# Substitutions in a minibinder against a DUF3775 domain protein

The binder covered a mixed surface on a DUF3775 domain-containing protein from Verrucomicrobiae. Helices and adjoining loops presented exposed leucines and a proline, interspersed with asparagines and charged side chains. All structures and binding effects described here were predicted by computation, and none was measured in a laboratory.

Target sequence: MDLPFKILNLEQIAEIGLLTDATRAHYARHSESGFHSADNQNDPGPPEAERKRNEAINDLSLEARQELIALYFFGRRIDRNPRYWNSDLRTALTQLNNPNVLDTDNLHDYLKLALKAFGITY

Starting binder, 67 residues: ESWEERLMRRYSKEELLEILRQNLEQLLAAAASGDERNGWFSGRNESSQRRNIRQFRELYREVLYSQ

Modelled complex:
Amino acid sequence: MDLPFKILNLEQIAEIGLLTDATRAHYARHSESGFHSADNQNDPGPPEAERKRNEAINDLSLEARQELIALYFFGRRIDRNPRYWNSDLRTALTQLNNPNVLDTDNLHDYLKLALKAFGITY
Amino acid sequence: ESWEERLMRRYSKEELLEILRQNLEQLLAAAASGDERNGWFSGRNESSQRRNIRQFRELYREVLYSQ
Repeated sequence: MDLPFKILNLEQIAEIGLLTDATRAHYARHSESGFHSADNQNDPGPPEAERKRNEAINDLSLEARQELIALYFFGRRIDRNPRYWNSDLRTALTQLNNPNVLDTDNLHDYLKLALKAFGITY
Repeated sequence: ESWEERLMRRYSKEELLEILRQNLEQLLAAAASGDERNGWFSGRNESSQRRNIRQFRELYREVLYSQ
């Protein structure tokens, strides 16, 4: 099956997915330790993994960003049929500057599901 | 084939101009907000924000004046 994206590459997808996993793990550890302490309330900012994740997305060209958002929307589908790919590209185009569109702890899982539907496993 | 050419092959000129205008409005609003915790727009990357605004303006012009 042909690759659905022209500009985005697997290294970028893997980096963003792994950084999302690391961000999720960081916040899960703080949630497991229970009530947030005053030290957590005084944290100077988001964890390094989250900062790096956001930078990696910001450094994408606009076309690569469109492709990443489209992969995410595609991966969320129950029926991940390639016939929906062009529709997901269009939806992604409307969301290029929505800062919350990729704000999910499960981003990596959805990206892997999307790639698997196109015959790609990493 | 450029990204602009691919977009114009897939979408009408009117549809594409509306989408790009909406994106530019969102980007300018996010840049003006003061809440730098908005997802991947977190605020220390001012040059990336200016690059995005420039790229959207250029893309909008290219579509508007397309042959």

At the start, the binder's first helix lay against target L62, E63 and L93, and its second against L93, T94 and N97. A loop bearing binder W40 reached toward target I57 and P99, while the third helix met L62 and L96.

Substitutions always refer to the binder. Each variant was built on the reference, the best design up to that point, and compared with it.

## L20I + N52D

The modelled interface improved greatly with L20I + N52D. In the third helix, N52 had only grazed target L62 and R65, whereas aspartate, similar in size but negative, formed a salt bridge with R65. Position 20 in the second helix had no lasting contact either way. The bridge was the likelier cause, though untested alone, and this variant became the reference.

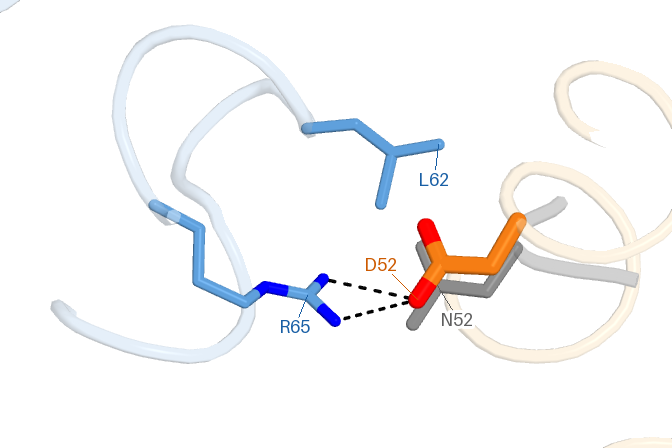
N52D beside target L62 and R65, with the old side chain gray, the new one orange and target residues blue. The close-ups each come from a single predicted structure, whose polar contacts are dashed; the text follows the consensus of the predictions, so the two can differ.

## R6L + F56R

R6L + F56R made the modelled interface deteriorate sharply, leaving no reliable binding pose. In the first helix, R6 had paired with target E63, and in the third, F56 had rested on target L62 and L96. Removing a salt bridge or forcing a charge against leucines could each have been responsible.

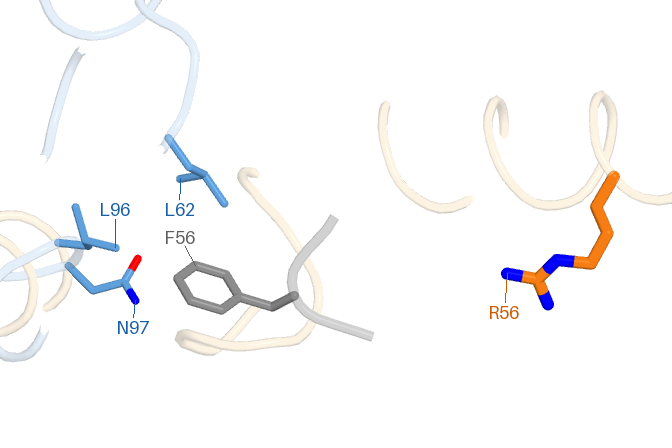
F56R near target L62, L96 and N97, with the variant laid onto the earlier pose.

## F41G + D52E

With F41G + D52E, the modelled interface deteriorated. Loop residue F41 had covered target N97 and P99, while glycine merely brushed N54. E52 kept the bridge to target R65, so the missing ring and a floppier loop were plausible causes, although the longer acid may also have contributed.

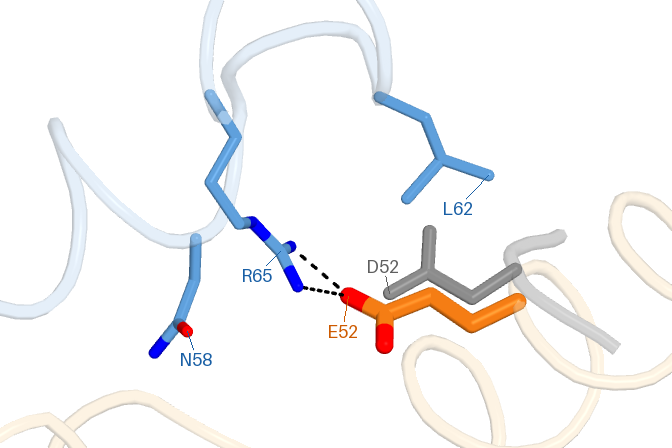
D52E with target N58, L62 and R65.

## L27E + R44Y

L27E + R44Y brought a deterioration in the modelled interface. Tyrosine at loop position 44 lay against target N58, as arginine had. In the second helix, however, E27 largely gave up leucine's contact with target N97, and binder N23 lost its hydrogen bonds to that residue, suggesting a local disturbance.

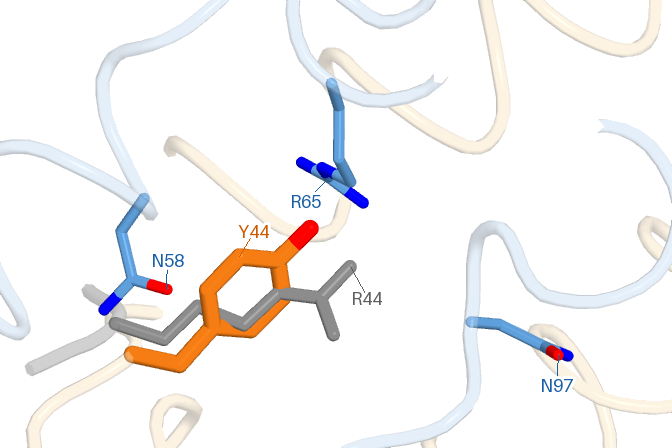
R44Y with target N58, R65 and N97.

## E15D + N38W

The modelled interface was essentially unchanged by E15D + N38W. The shorter acid in the second helix still bridged to target R90, and tryptophan replaced asparagine against target P99. Nearby, binder W40 lost contact with target N54 and a hydrogen bond to N58. Neither substitution was kept.

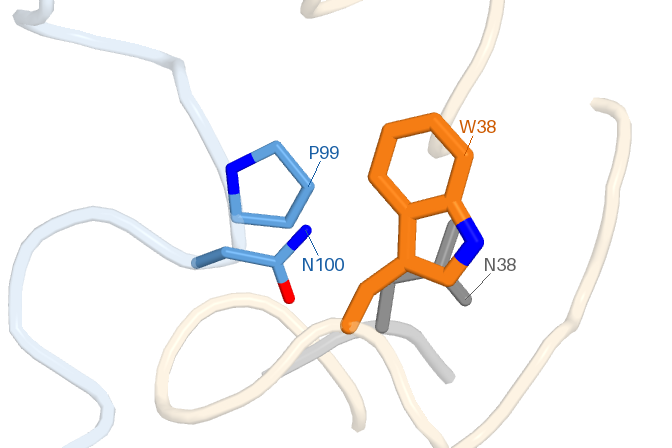
N38W beside target P99 and N100.

## R10N + N38Y

After R10N + N38Y, the modelled interface deteriorated. At the end of the first helix, R10 had skimmed target N86 and L89, and its replacement hydrogen-bonded through its backbone to R90. Y38 lost the contact with target P99, while binder W3 and W40 shed some packing, which perhaps outweighed the new bond.

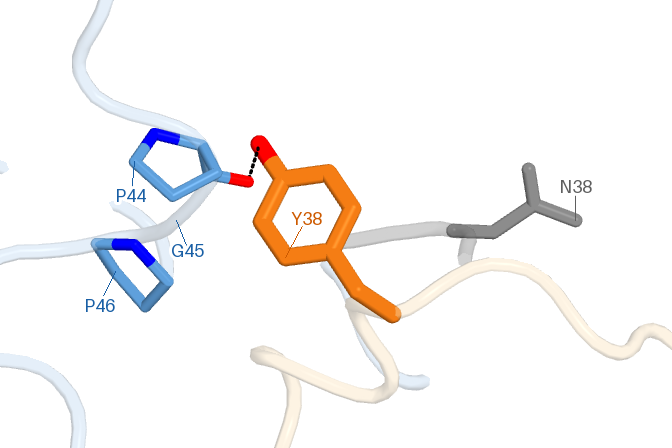
N38Y near target P44, G45 and P46, with the old binder laid onto the new pose.

## L7V + N23T

L7V + N23T caused a severe deterioration of the modelled interface, and no dependable pose remained. L7 in the first helix had touched target L93, and N23 in the second had hydrogen-bonded to L93 and N97. Valine and threonine are short and branch close to the backbone, so either could have compromised reach or helix stability.

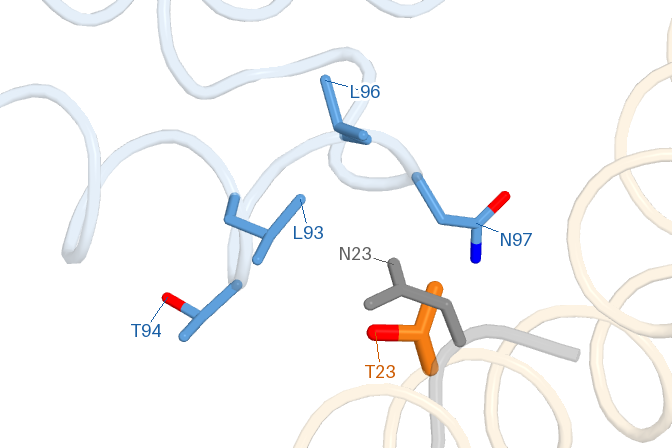
N23T with target L93, T94, L96 and N97.

## L27N + F41H

The modelled interface deteriorated under L27N + F41H. Both new side chains hydrogen-bonded to target N97 and retained the earlier packing, but binder N23 lost its own bond to N97. The polar groups may have competed for one partner, although the contacts did not clearly explain the decline.

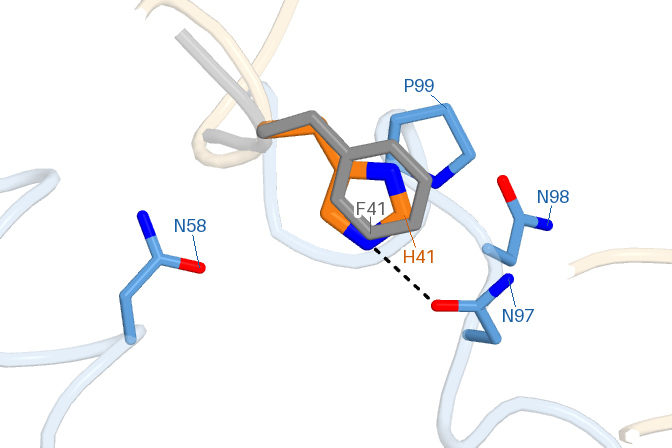
F41H with target N58, N97, N98 and P99.

## L27A + A30Q

L27A + A30Q improved the modelled interface. Alanine at 27 withdrew almost entirely from target N97. One helical turn along, where A30 had made no stable contact, glutamine reached the backbone of N97. The smaller neighbor may have made room for that hydrogen bond, and the pair entered the reference together.

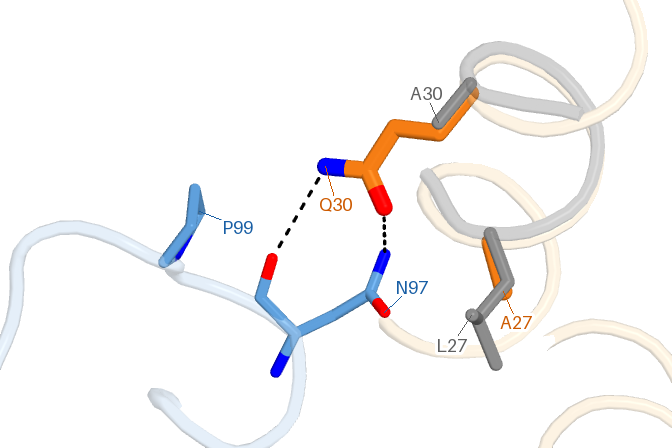
A30Q and L27A beside target N97 and P99.

## A27H + W40L

A large deterioration of the modelled interface followed A27H + W40L. Binder W40 had nestled among target N54, I57, N58, R65, P99 and L102, with hydrogen bonds to N58 and P99. Leucine, lacking the broad ring and its NH donor, made only glancing contacts. H27 restored packing on target N97, so the vacated tryptophan site seemed the main problem.

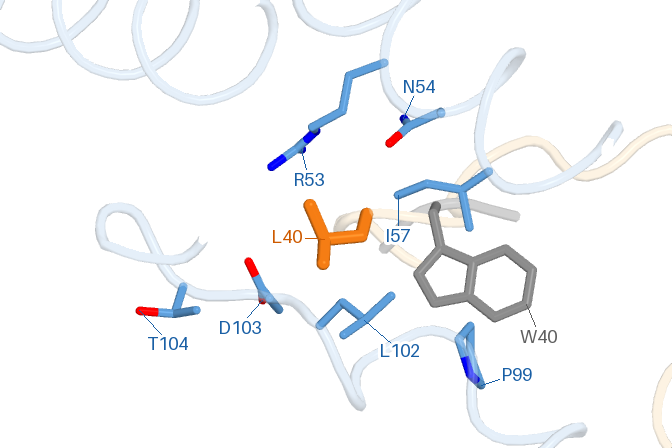
W40L with target R53, N54, I57, P99 and L102.

## W3R + Q30S

With W3R + Q30S, the modelled interface deteriorated badly and the pose became uncertain. W3 in the first helix had spanned target L62, E63 and L96 while hydrogen-bonding to Q66, and a flexible, charged arginine was probably a poor replacement. Serine may also have been too short to reach target N97 as Q30 had.

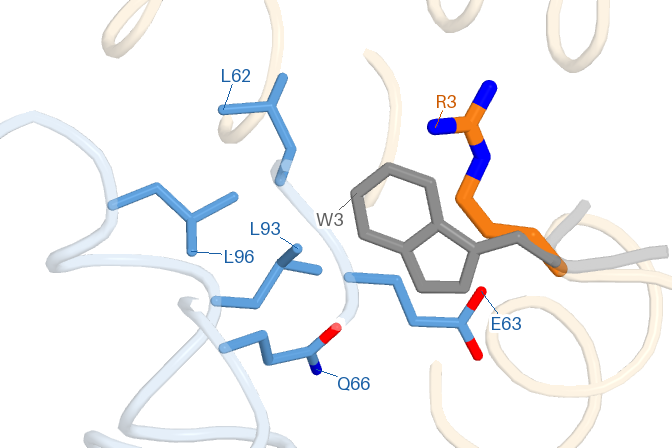
W3R with target L62, E63, Q66, L93 and L96.

## W3V + L16M

W3V + L16M made the modelled interface deteriorate steeply, with no trustworthy pose. L16 in the second helix had scarcely met target L93, making the loss of W3 the stronger suspect. Valine was nonpolar but much smaller and lacked a side-chain donor, which suggested that hydrophobicity alone was insufficient there.

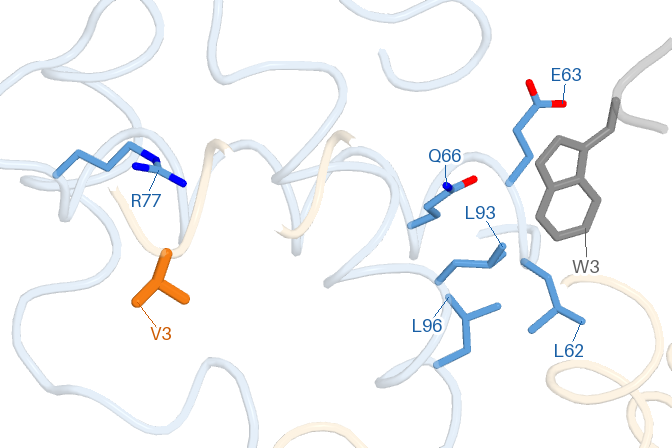
W3V near target L62, E63, Q66 and L96, with the variant laid onto the earlier pose.

## L7V + R44L

The modelled interface deteriorated heavily with L7V + R44L. V7 hardly reached target L93, and L44 left target N58 for a faint contact with E55. Removing arginine's charge from beside target R65 evidently did not compensate. Both variants containing L7V fared very poorly, implicating the shorter side chain without isolating it.

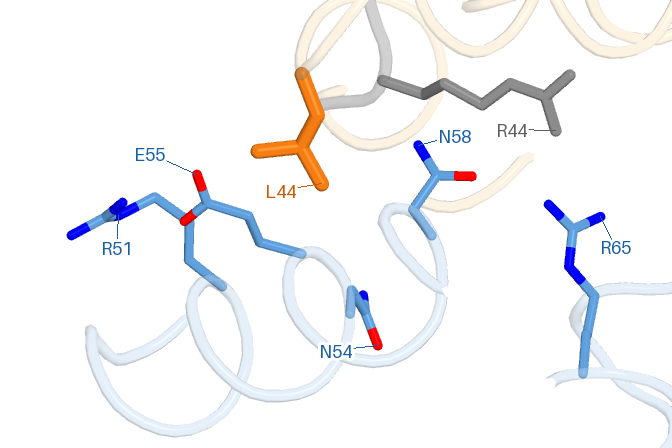
R44L with target R51, N54, E55, N58 and R65.

## R6Q + R44Q

R6Q + R44Q led the modelled interface to deteriorate. Neutral Q6 lay against target K6 but could not retain the salt bridge to E63. Q44 still touched target N58, yet binder W40 lost packing on N58 and R65 and a hydrogen bond to P99. Either region could have accounted for the result.

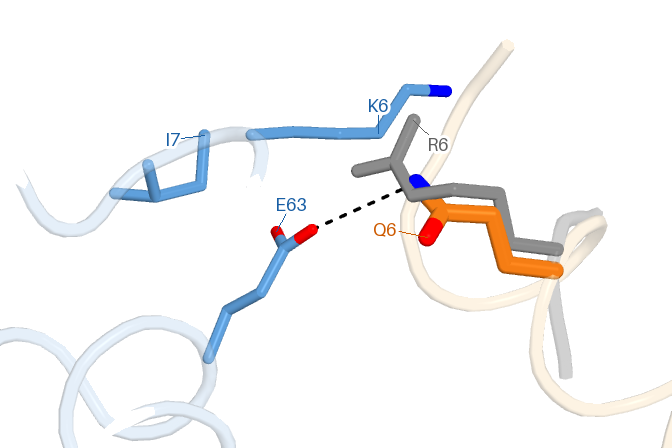
R6Q with target K6, I7 and E63.

## R10L + Y11F

The modelled interface improved with R10L + Y11F. Leucine settled onto target N86, L89 and R90, where arginine had made little contact. In the adjoining loop, F11 gave up tyrosine's hydrogen bond to the target R90 backbone but packed against both R90 and L93.

Binder R6 also gained a salt bridge to target E67, while binder E15 lost its bridge to R90. Better nonpolar coverage plausibly outweighed the lost polar contacts, and both substitutions joined the reference.

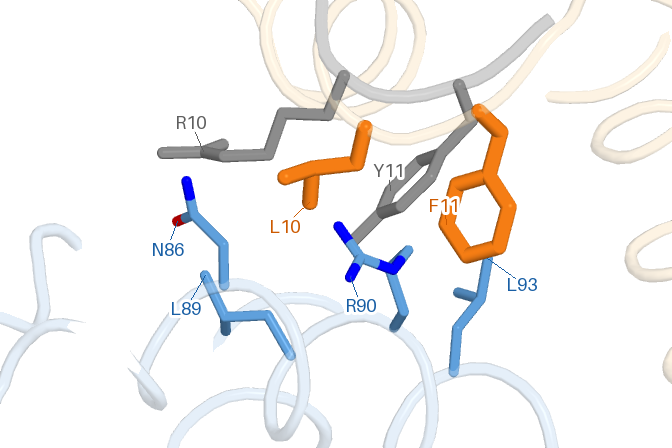
Y11F and R10L with target N86, L89, R90 and L93.

## R44E + D52E

R44E + D52E produced a deterioration in the modelled interface. E52 preserved the contacts with target L62 and R65. An acid at 44 might have complemented R65 too, but it found no consistent partner, and binder W40 lost hydrogen bonds to target N58 and P99. Arginine may have helped position the loop despite the nearby positive charge.

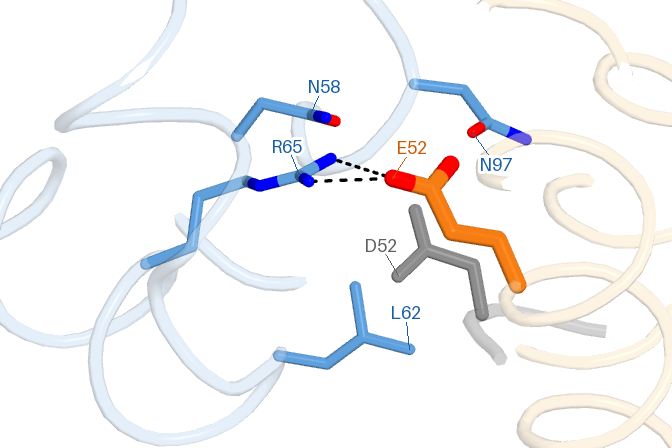
D52E with target N58, L62, R65 and N97.

## S2T + N23L

S2T + N23L left the modelled interface about level. Position 2, near the amino terminus, stayed clear of the target. L23 traded asparagine's side-chain hydrogen bonds for packing on target L93, L96 and N97, keeping its backbone bond to N97. Those side-chain bonds therefore appeared replaceable, but the reference was retained.

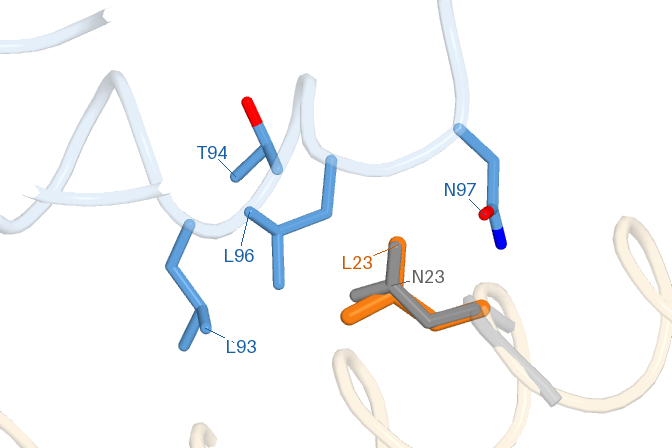
N23L with target L93, T94, L96 and N97.

## E1D + F56I

Little changed in the modelled interface with E1D + F56I. The terminal acid lost its bridge to target K6, and I56 touched only L62, whereas phenylalanine had also reached L96 and N97. Binder N23 gained packing on L96, perhaps compensating. The variant was not carried forward.

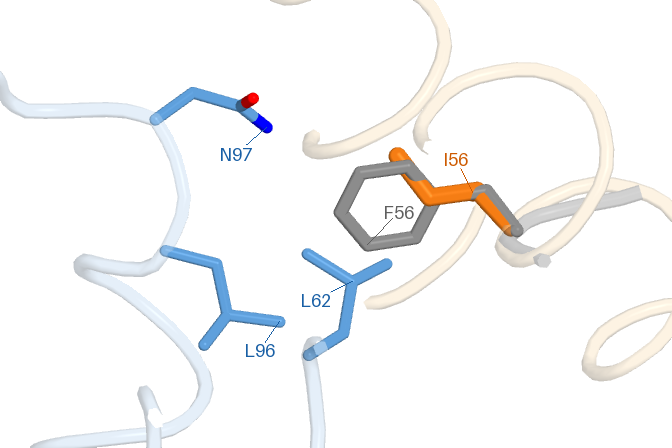
F56I with target L62, L96 and N97.

## What the predictions favor

The best design carried R10L + Y11F + L20I + L27A + A30Q + N52D. Its modelled interface was confidently placed and greatly improved over the start, though the Q30 hydrogen bond no longer appeared.

Final binder: ESWEERLMRLFSKEELLEIIRQNLEQALAQAASGDERNGWFSGRNESSQRRDIRQFRELYREVLYSQ

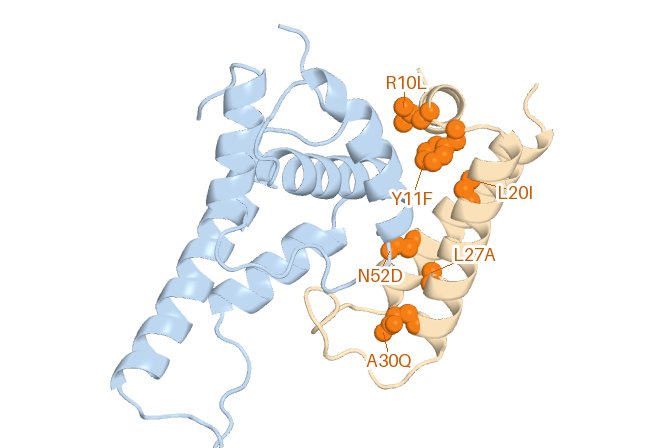
The whole final complex, with the target pale blue, the binder pale orange and side chains that differ from the start as orange spheres.

Because substitutions came in pairs, preferences at single positions remained inferences. The predictions favored large aromatic anchors on the binder: W3 over target L62 and L96, and W40 between target I57 and P99, supported by F41. They also favored nonpolar coverage of target L89 and L93 by binder L7, L10 and F11.

Among charged residues, the preferred arrangement had binder D52 facing target R65, binder R6 facing E63 and E67, and binder R44 against N58. Near target N97, a small residue at 27 worked well with glutamine at 30. Position 23 accepted asparagine or leucine, and 56 accepted phenylalanine or isoleucine.

The predictions argued against replacing either anchoring tryptophan, shortening L7, neutralizing R6 or putting a charge at 56. Adding polar groups around target N97 was no guarantee of a gain either, so any new hydrogen bond had to be weighed against the contacts it displaced.